The starting design is an 83-residue helical minibinder that sits with its first and third helices against aegerolysin from Enterobacterales.

Target sequence: MAYAQWAEIKIVVAEGQSVSIRNASHDSGKFYKLGNKDQELSPDRINAMVITSSSTADEATICACGRSDAAVGTEGSFVMYNGPEKIGRFYWDCPWGKKTNKKEYTSASNKYVVQVEGGNVDSGALGNITLTVVKIR

Starting design: FLARLRVRFLQRAARELRERVASSDGVFSRREMRRMKRRGRRQMRQEMRERRFSRRQARRMERLIDQFVEQYFFNHNEERERQ

Structure prediction before any mutation:
Amino acid sequence: MAYAQWAEIKIVVAEGQSVSIRNASHDSGKFYKLGNKDQELSPDRINAMVITSSSTADEATICACGRSDAAVGTEGSFVMYNGPEKIGRFYWDCPWGKKTNKKEYTSASNKYVVQVEGGNVDSGALGNITLTVVKIR
Amino acid sequence: FLARLRVRFLQRAARELRERVASSDGVFSRREMRRMKRRGRRQMRQEMRERRFSRRQARRMERLIDQFVEQYFFNHNEERERQ
């Protein structure tokens, strides 16, 4: 029971800001609870996420992997919002087999800077990714 | 630990950039961008040395600061072009 294709996308939100998740979906694989790839989470649970920082930065992690009983990787996306403001969309593809991984952040607002760090873009697990969200205006 | 430190540096950089732009009537030139990158690197180097991070870790953080300032510059000037 090995999940060789996985991604853990940590979202770090600067002080005094809020990030919520919308349109979380996966074209392959599943979302899972941090620390337990056997515990699948529905997209609705991901869409209920709100990361709100006050006097210190806060964070949460979206975890996705393949399925244990099929030759599938993980591919999906989610969109980050601050209230009614769309921040941007993050997409990933961690295919099964010896294929290269993909990650892509598409900005929807110049009011925010989102830094993408990490992620193995060769073959194997996509691994740990950090999205750091800072509102600049 | 490093993720939280990164956010603190980026948030400080954002505040300084906003203050600098406000004091110059919204102008943020390429020369100012280079100046802010230099200041950010200096501040980063000092704090990471005090916390005993490796030179490799410090260089990685410097690159992240540089990229942040460049993204700020692009986002700010893109908005002004639209207005």
């Amino acid at each position: 029971m090995a999940y060789a294709q996985w991604a853990e996308i940590k979202i770090v939100v600067a002080e005094g800001q809020s990030v919520s998740i919308r349109n979380a979906s996966h074209d392959s694989g599943k979302f899972y609870k941090l620390g337990n790839k056997d515990q699948e989470l529905s997209p609705d649970r991901i869409n209920a996420m709100v990361i709100t920082s006050s006097s210190t930065a806060d964070e949460a992690t979206i975890c996705a992997c393949g399925r244990s009983d099929a030759a599938v990787g993980t591919e999906g996306s989610f969109v980050m919002y601050n209230g009614p403001e769309k921040i941007g969309r993050f997409y990933w593809d961690c295919p099964w087999g010896k294929k290269t991984n993909k990650k892509e952040y598409t900005s929807a607002s110049n009011k925010y800077v989102v830094q993408v760090e990490g992620g193995n873009v060769d073959s194997g697990a996509l691994g740990n990714i950090t999205l750091t969200v800072v509102k600049i205006r | 630990f490093l993720a939280r430190l990164r956010v603190r540096f980026l948030q400080r950089a954002a505040r300084e950039l906003r203050e600098r732009v406000a004091s110059s009537d919204g102008v943020f030139s390429r020369r100012e961008m280079r100046r802010m990158k230099r200041r950010g690197r200096r501040q980063m180097r000092q704090e990471m040395r005090e916390r005993r991070f490796s030179r490799r870790q410090a260089r990685r953080m410097e690159r992240l600061i540089d990229q942040f300032v460049e993204q700020y510059f692009f986002n700010h000037n893109e908005e002004r072009e639209r207005q």

On helix 1, binder V7 and Q11 lie around target A14, and R6 forms a salt bridge with target E117. On helix 3, F68 covers target V113, V134 and I136, and E79 pairs with target R137.

The structures are computed, and every effect on binding is a judgement drawn from how a prediction model rates the interface, not a measurement. Each step makes replacements in the binder and is compared with the baseline, the best design up to then.

## Step 1: A3D/Q67N

What does A3D/Q67N, on helices 1 and 3, do?

Result: The design ranks higher and becomes the baseline. A3 only grazes the target, whereas D3 forms a salt bridge with target K10, a plausible source of the gain. Position 67 still just brushes target Q115.

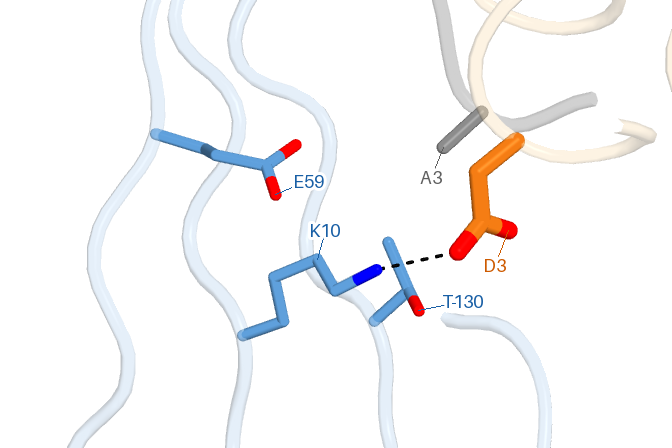
A3D beside target K10 and E59, with the old side chain gray, the new one orange and target residues blue. Dashes in these pictures mark polar contacts in a single prediction; the description keeps to bonds found in a majority of the models.

## Step 2: Q71G/E79Q

How does Q71G/E79Q fare on helix 3?

Result: It ranks far worse. The model cannot place the binder reliably. Glycine removes the side chain resting on target V113 and tends to loosen helices, while glutamine lacks the charge that pairs with target R137. Either could be responsible.

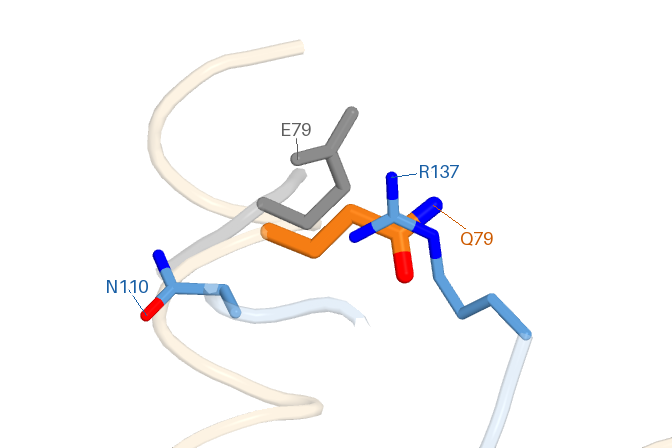
E79Q with target N110 and R137.

## Step 3: V7A/R8D

What follows from V7A/R8D on helix 1?

Result: The pair ranks better and is kept. V7 touches target V12 and A57, while the smaller A7 settles against target A14. R8 has no lasting contact, but D8 hydrogen-bonds to the backbone of target E15, despite their like charges. A closer fit to this loop may explain the gain.

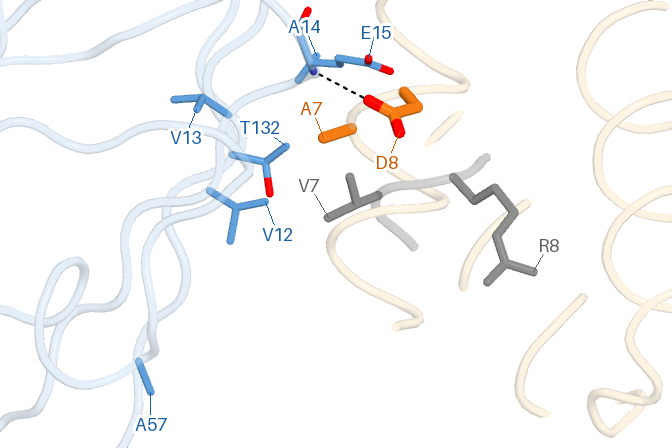
V7A/R8D near target V12, A14, E15 and A57.

## Step 4: A7Y/D8E

What if the same positions take A7Y/D8E?

Result: Predicted affinity is far lower. Y7 adds contact with target V12 and the E15 backbone, but E8 disengages and binder Q11 and R18 lose backbone hydrogen bonds to the target. The larger side chains may hold the helix away.

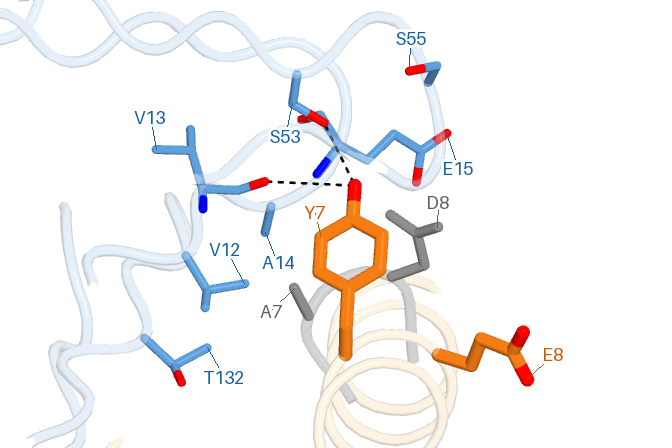
A7Y/D8E near target V12, A14 and E15.

## Step 5: A7F/E78D

How does A7F/E78D, on helices 1 and 3, compare?

Result: It ranks lower. F7 spreads over target V12, V13 and A14, and D78 gains hydrogen bonds to target N110. However, binder R6 loses its bonds to target E117 and T132, perhaps because the ring displaces helix 1.

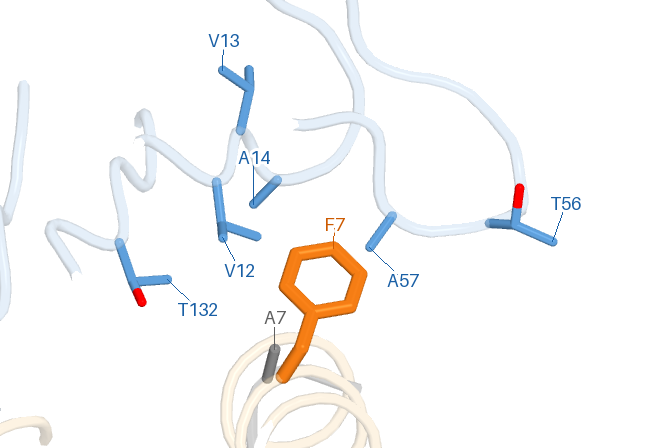
A7F near target V12, V13 and A14, with the old binder laid onto the new pose.

## Step 6: R18D/E79N

What does R18D/E79N, on helices 1 and 3, bring?

Result: The design ranks worse. Position 18 moves its backbone hydrogen bond from target I136 to R137. N79 still bonds to target N110 but leaves R137, possibly because it is shorter and uncharged.

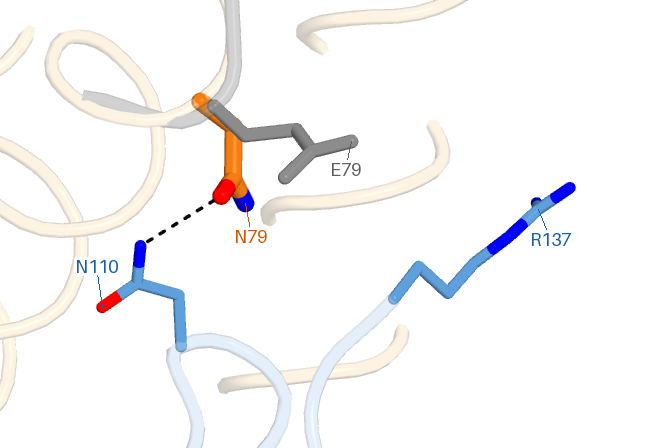
E79N with target N110 and R137.

## Step 7: D3S/A7N

What happens with D3S/A7N on helix 1?

Result: Predicted affinity is lower. The binder shifts, S3 cannot keep the salt bridge with target K10, and N7 meets target V12 instead of A14. Both the lost charge and a polar group on a nonpolar patch could hurt.

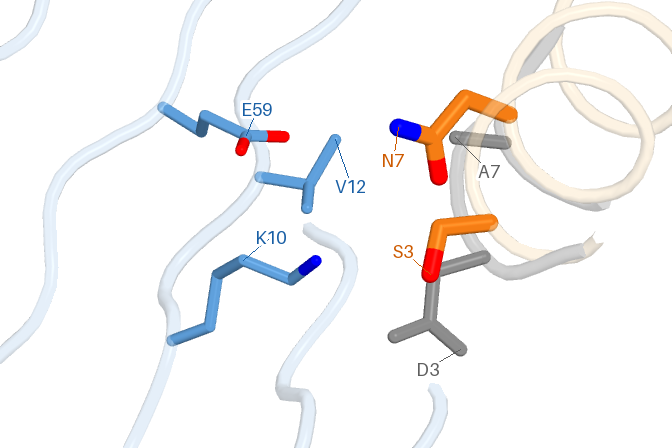
D3S/A7N near target K10, V12 and E59, with the old binder laid onto the new pose.

## Step 8: R6K/M48F

How does R6K/M48F, on helices 1 and 2, fare?

Result: It ranks higher and is carried forward. K6 keeps arginine's salt bridge with target E117 and hydrogen bond to T132, and also nestles against T132. Position 48 stays off the interface, though an indirect effect is possible.

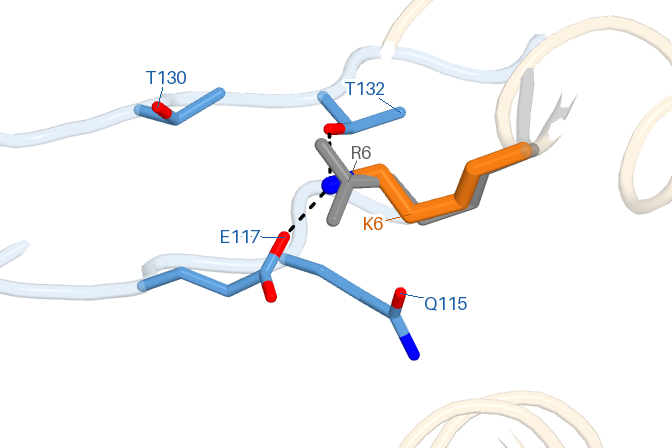
R6K with target E117 and T132.

## Step 9: R4K

What does R4K alone do on helix 1?

Result: Predicted affinity is higher, making this the baseline. R4 bonds to target E15 and the S53 backbone, whereas K4 lies against target A57 and E59. The slimmer lysine may fit better there while keeping a positive charge beside an acid.

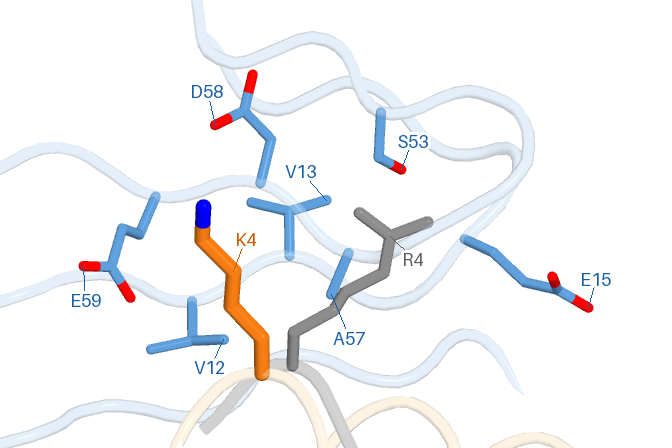
R4K among target E15, S53, A57 and E59.

## Step 10: L64F/F68I

What comes of L64F/F68I on helix 3?

Result: It ranks far lower. F64 reaches target V113 and V134 but gives up leucine's contact with E117 and backbone bond to Q115. I68 keeps target V113 while losing V134 and I136. A ring one turn away apparently cannot substitute for F68.

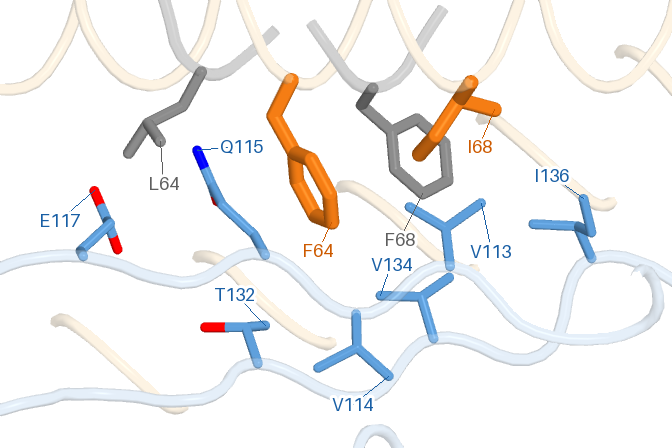
L64F/F68I over target V113, Q115, V134 and I136.

## Step 11: A7Y/Q11Y

How does helix 1 respond to A7Y/Q11Y?

Result: The design ranks far worse. No dependable binding position emerges. A7 and Q11 both sit against target A14, with Q11 also bonding to target E15 and Q17, so two tyrosines probably crowd that loop.

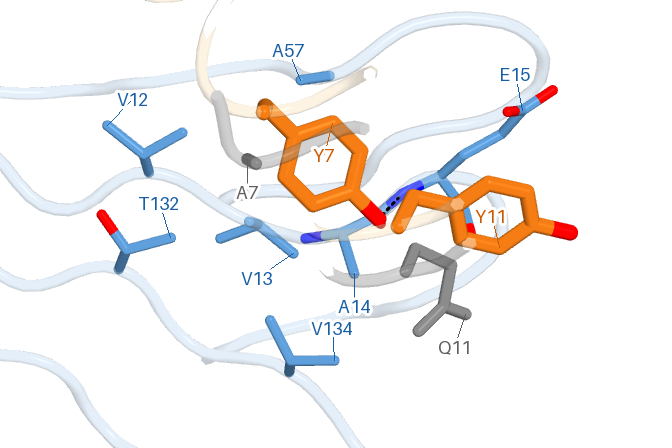
A7Y/Q11Y near target V12, A14 and E15.

## Step 12: Q11L/A13L

And what about Q11L/A13L on the same helix?

Result: It ranks better and becomes the baseline. L11 trades glutamine's hydrogen bonds for packing against target E15 and V134, while keeping A14. Covering nonpolar surface may be worth more here than exposed hydrogen bonds. Position 13 stays clear of the target, though its share is not isolated.

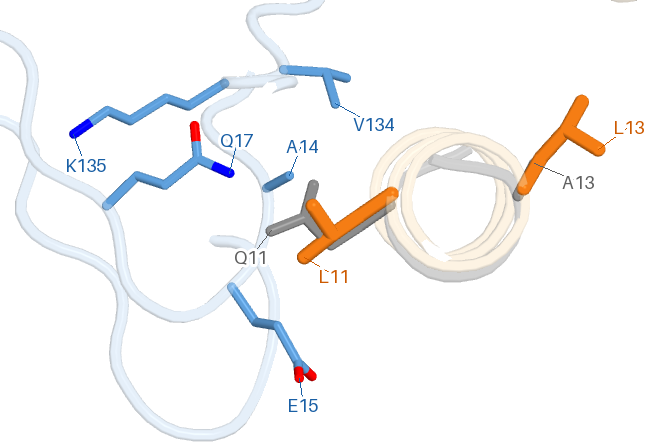
Q11L/A13L near target A14, E15, Q17 and V134.

## Step 13: E79D

What does E79D do late in helix 3?

Result: Predicted affinity is lower. D79 keeps the salt bridge with target R137 but loses the hydrogen bond to N110. Glutamate's extra carbon seems to let it reach both.

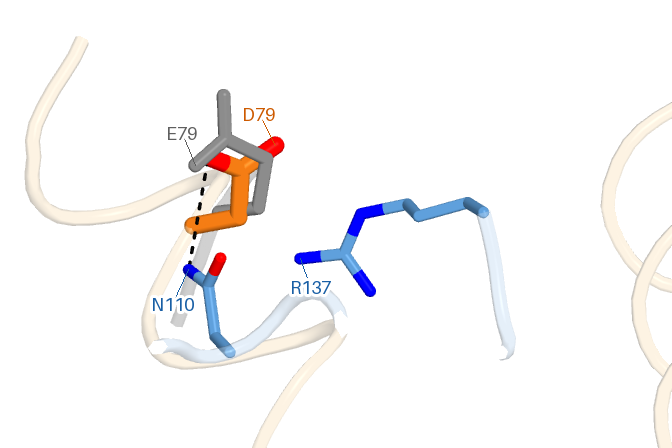
E79D with target N110 and R137.

## Step 14: F68I

How does F68I fare by itself on helix 3?

Result: It ranks far worse. F68 spans target V113, Q115 and V134, while I68 reaches only V113. Binder N75 also loses its bond to the target Y112 backbone. This strand surface appears to need a broad ring, beyond hydrophobicity alone.

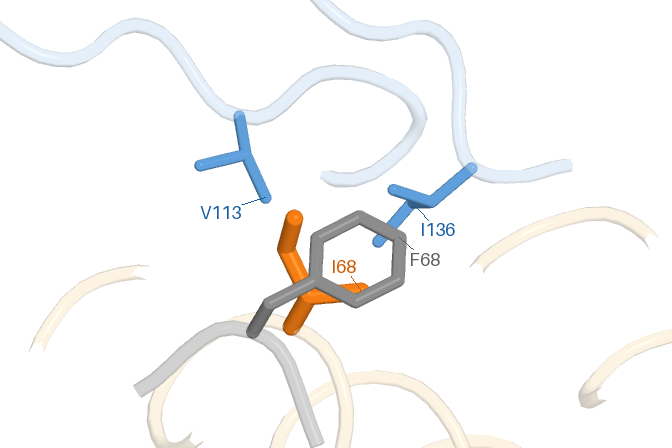
F68I near target V113 and I136, with the old binder laid onto the new pose.

## Step 15: A7M/F68N

What follows from A7M/F68N, on helices 1 and 3?

Result: The pair ranks far lower. The predicted placement becomes uncertain. Methionine adds bulk beside target A14, and asparagine puts a small polar group where the ring covers target valines, so both are suspect.

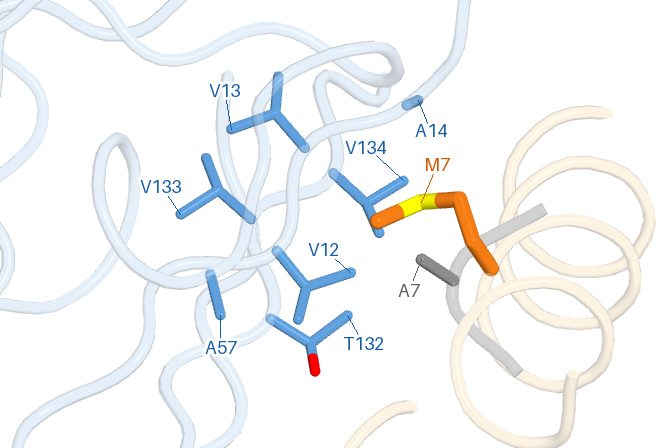
A7M near target V12, A14 and V134.

## Step 16: R18E

What does reversing a helix 1 charge with R18E do?

Result: The design ranks lower. R18 only skims target I136 and R137, while E18 forms a salt bridge with R137. But the bridge from binder R15 to target E15 and the bond from binder E79 to target N110 disappear, which may outweigh it.

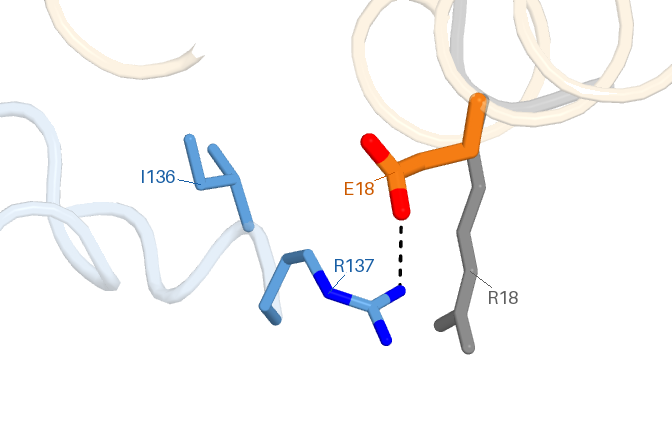
R18E with target I136 and R137.

## Step 17: K4R/A14M

How does K4R/A14M on helix 1 compare?

Result: Predicted affinity is lower. R4 touches target D58 instead of E59, and M14 meets target I136 just as alanine does. Binder D8, L11 and R15 each lose contact with part of the target, suggesting that the added bulk unsettles the helix.

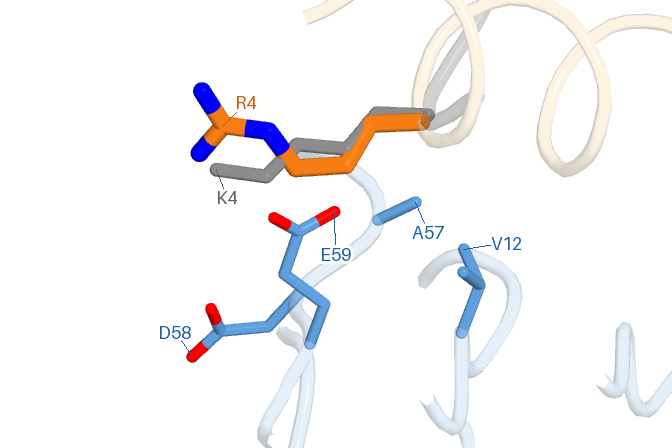
K4R near target A57, D58 and E59.

## Step 18: R18E/Y72I

What happens with R18E/Y72I, on helices 1 and 3?

Result: It ranks worse. E18 stays marginal, and I72 touches target I136 as tyrosine does. The losses of step 16 recur, and binder E78 also lets go of target N110. Since R18E alone ranks lower, the effect of Y72I is unclear.

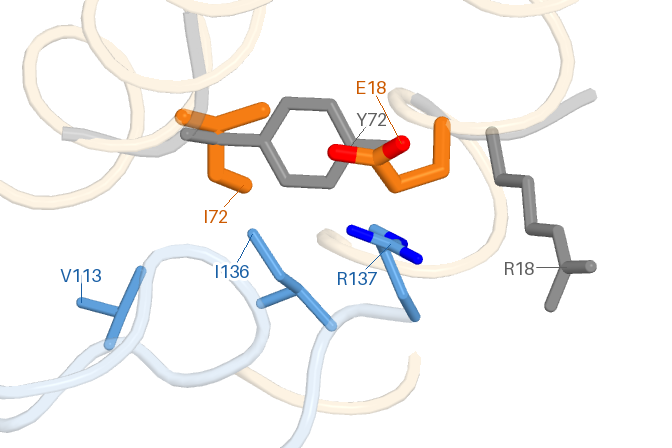
R18E/Y72I near target V113, I136 and R137.

## Step 19: N67Q

What does N67Q, restoring the original helix 3 residue, do?

Result: It ranks about the same, and the baseline stands. Either amide only brushes target Q115, although binder L64 regains its backbone bond there. This suggests that A3D supplies the gain in step 1.

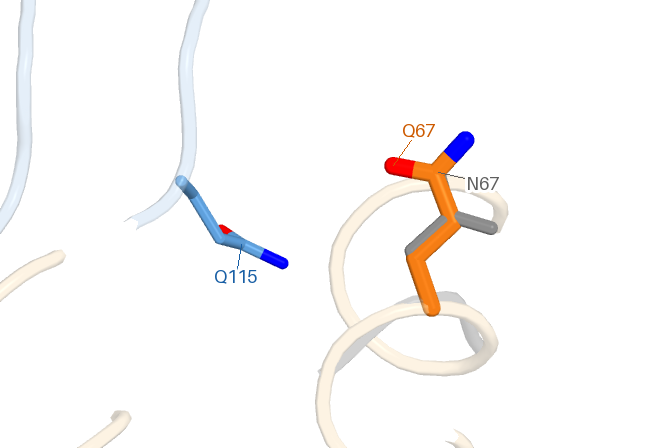
N67Q with target Q115.

## The final design

The best design comes from step 12 and carries A3D/R4K/R6K/V7A/R8D/Q11L/A13L/M48F/Q67N. It ranks far higher than the start, with a confidently predicted interface.

Final sequence: FLDKLKADFLLRLARELRERVASSDGVFSRREMRRMKRRGRRQMRQEFRERRFSRRQARRMERLIDNFVEQYFFNHNEERERQ

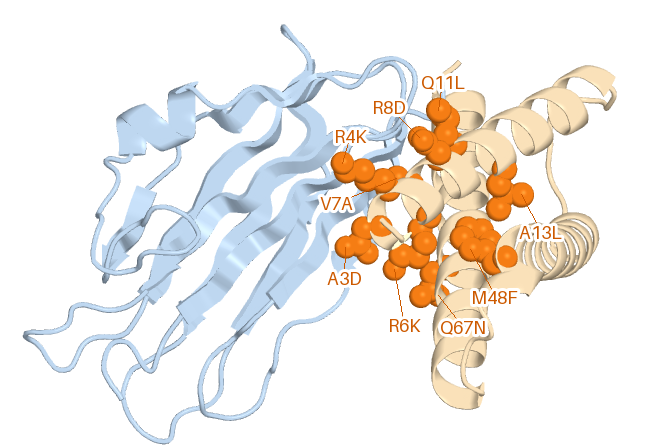
The whole final complex, with the target pale blue, the binder pale orange and side chains that differ from the start as orange spheres.

## What this target wants

The predictions favor a nonpolar centre: the ring of F68 over target V113, Q115 and V134, leucine at binder position 11, and a small alanine at 7 against target A14. Around it they favor an acid at 3 for target K10, lysines at 4 and 6 near target E59 and E117, aspartate at 8 for backbone bonds to the target loops, and glutamate at 79 to reach target N110 and R137. Support is firmest for K4, F68, E79 and keeping R18, each tested alone.

They disfavor losing the ring at 68, shortening or neutralizing 79, and placing an acid at 18, even when it adds a salt bridge. Bulk at 7 also looks worth avoiding, although it is only tested alongside other replacements.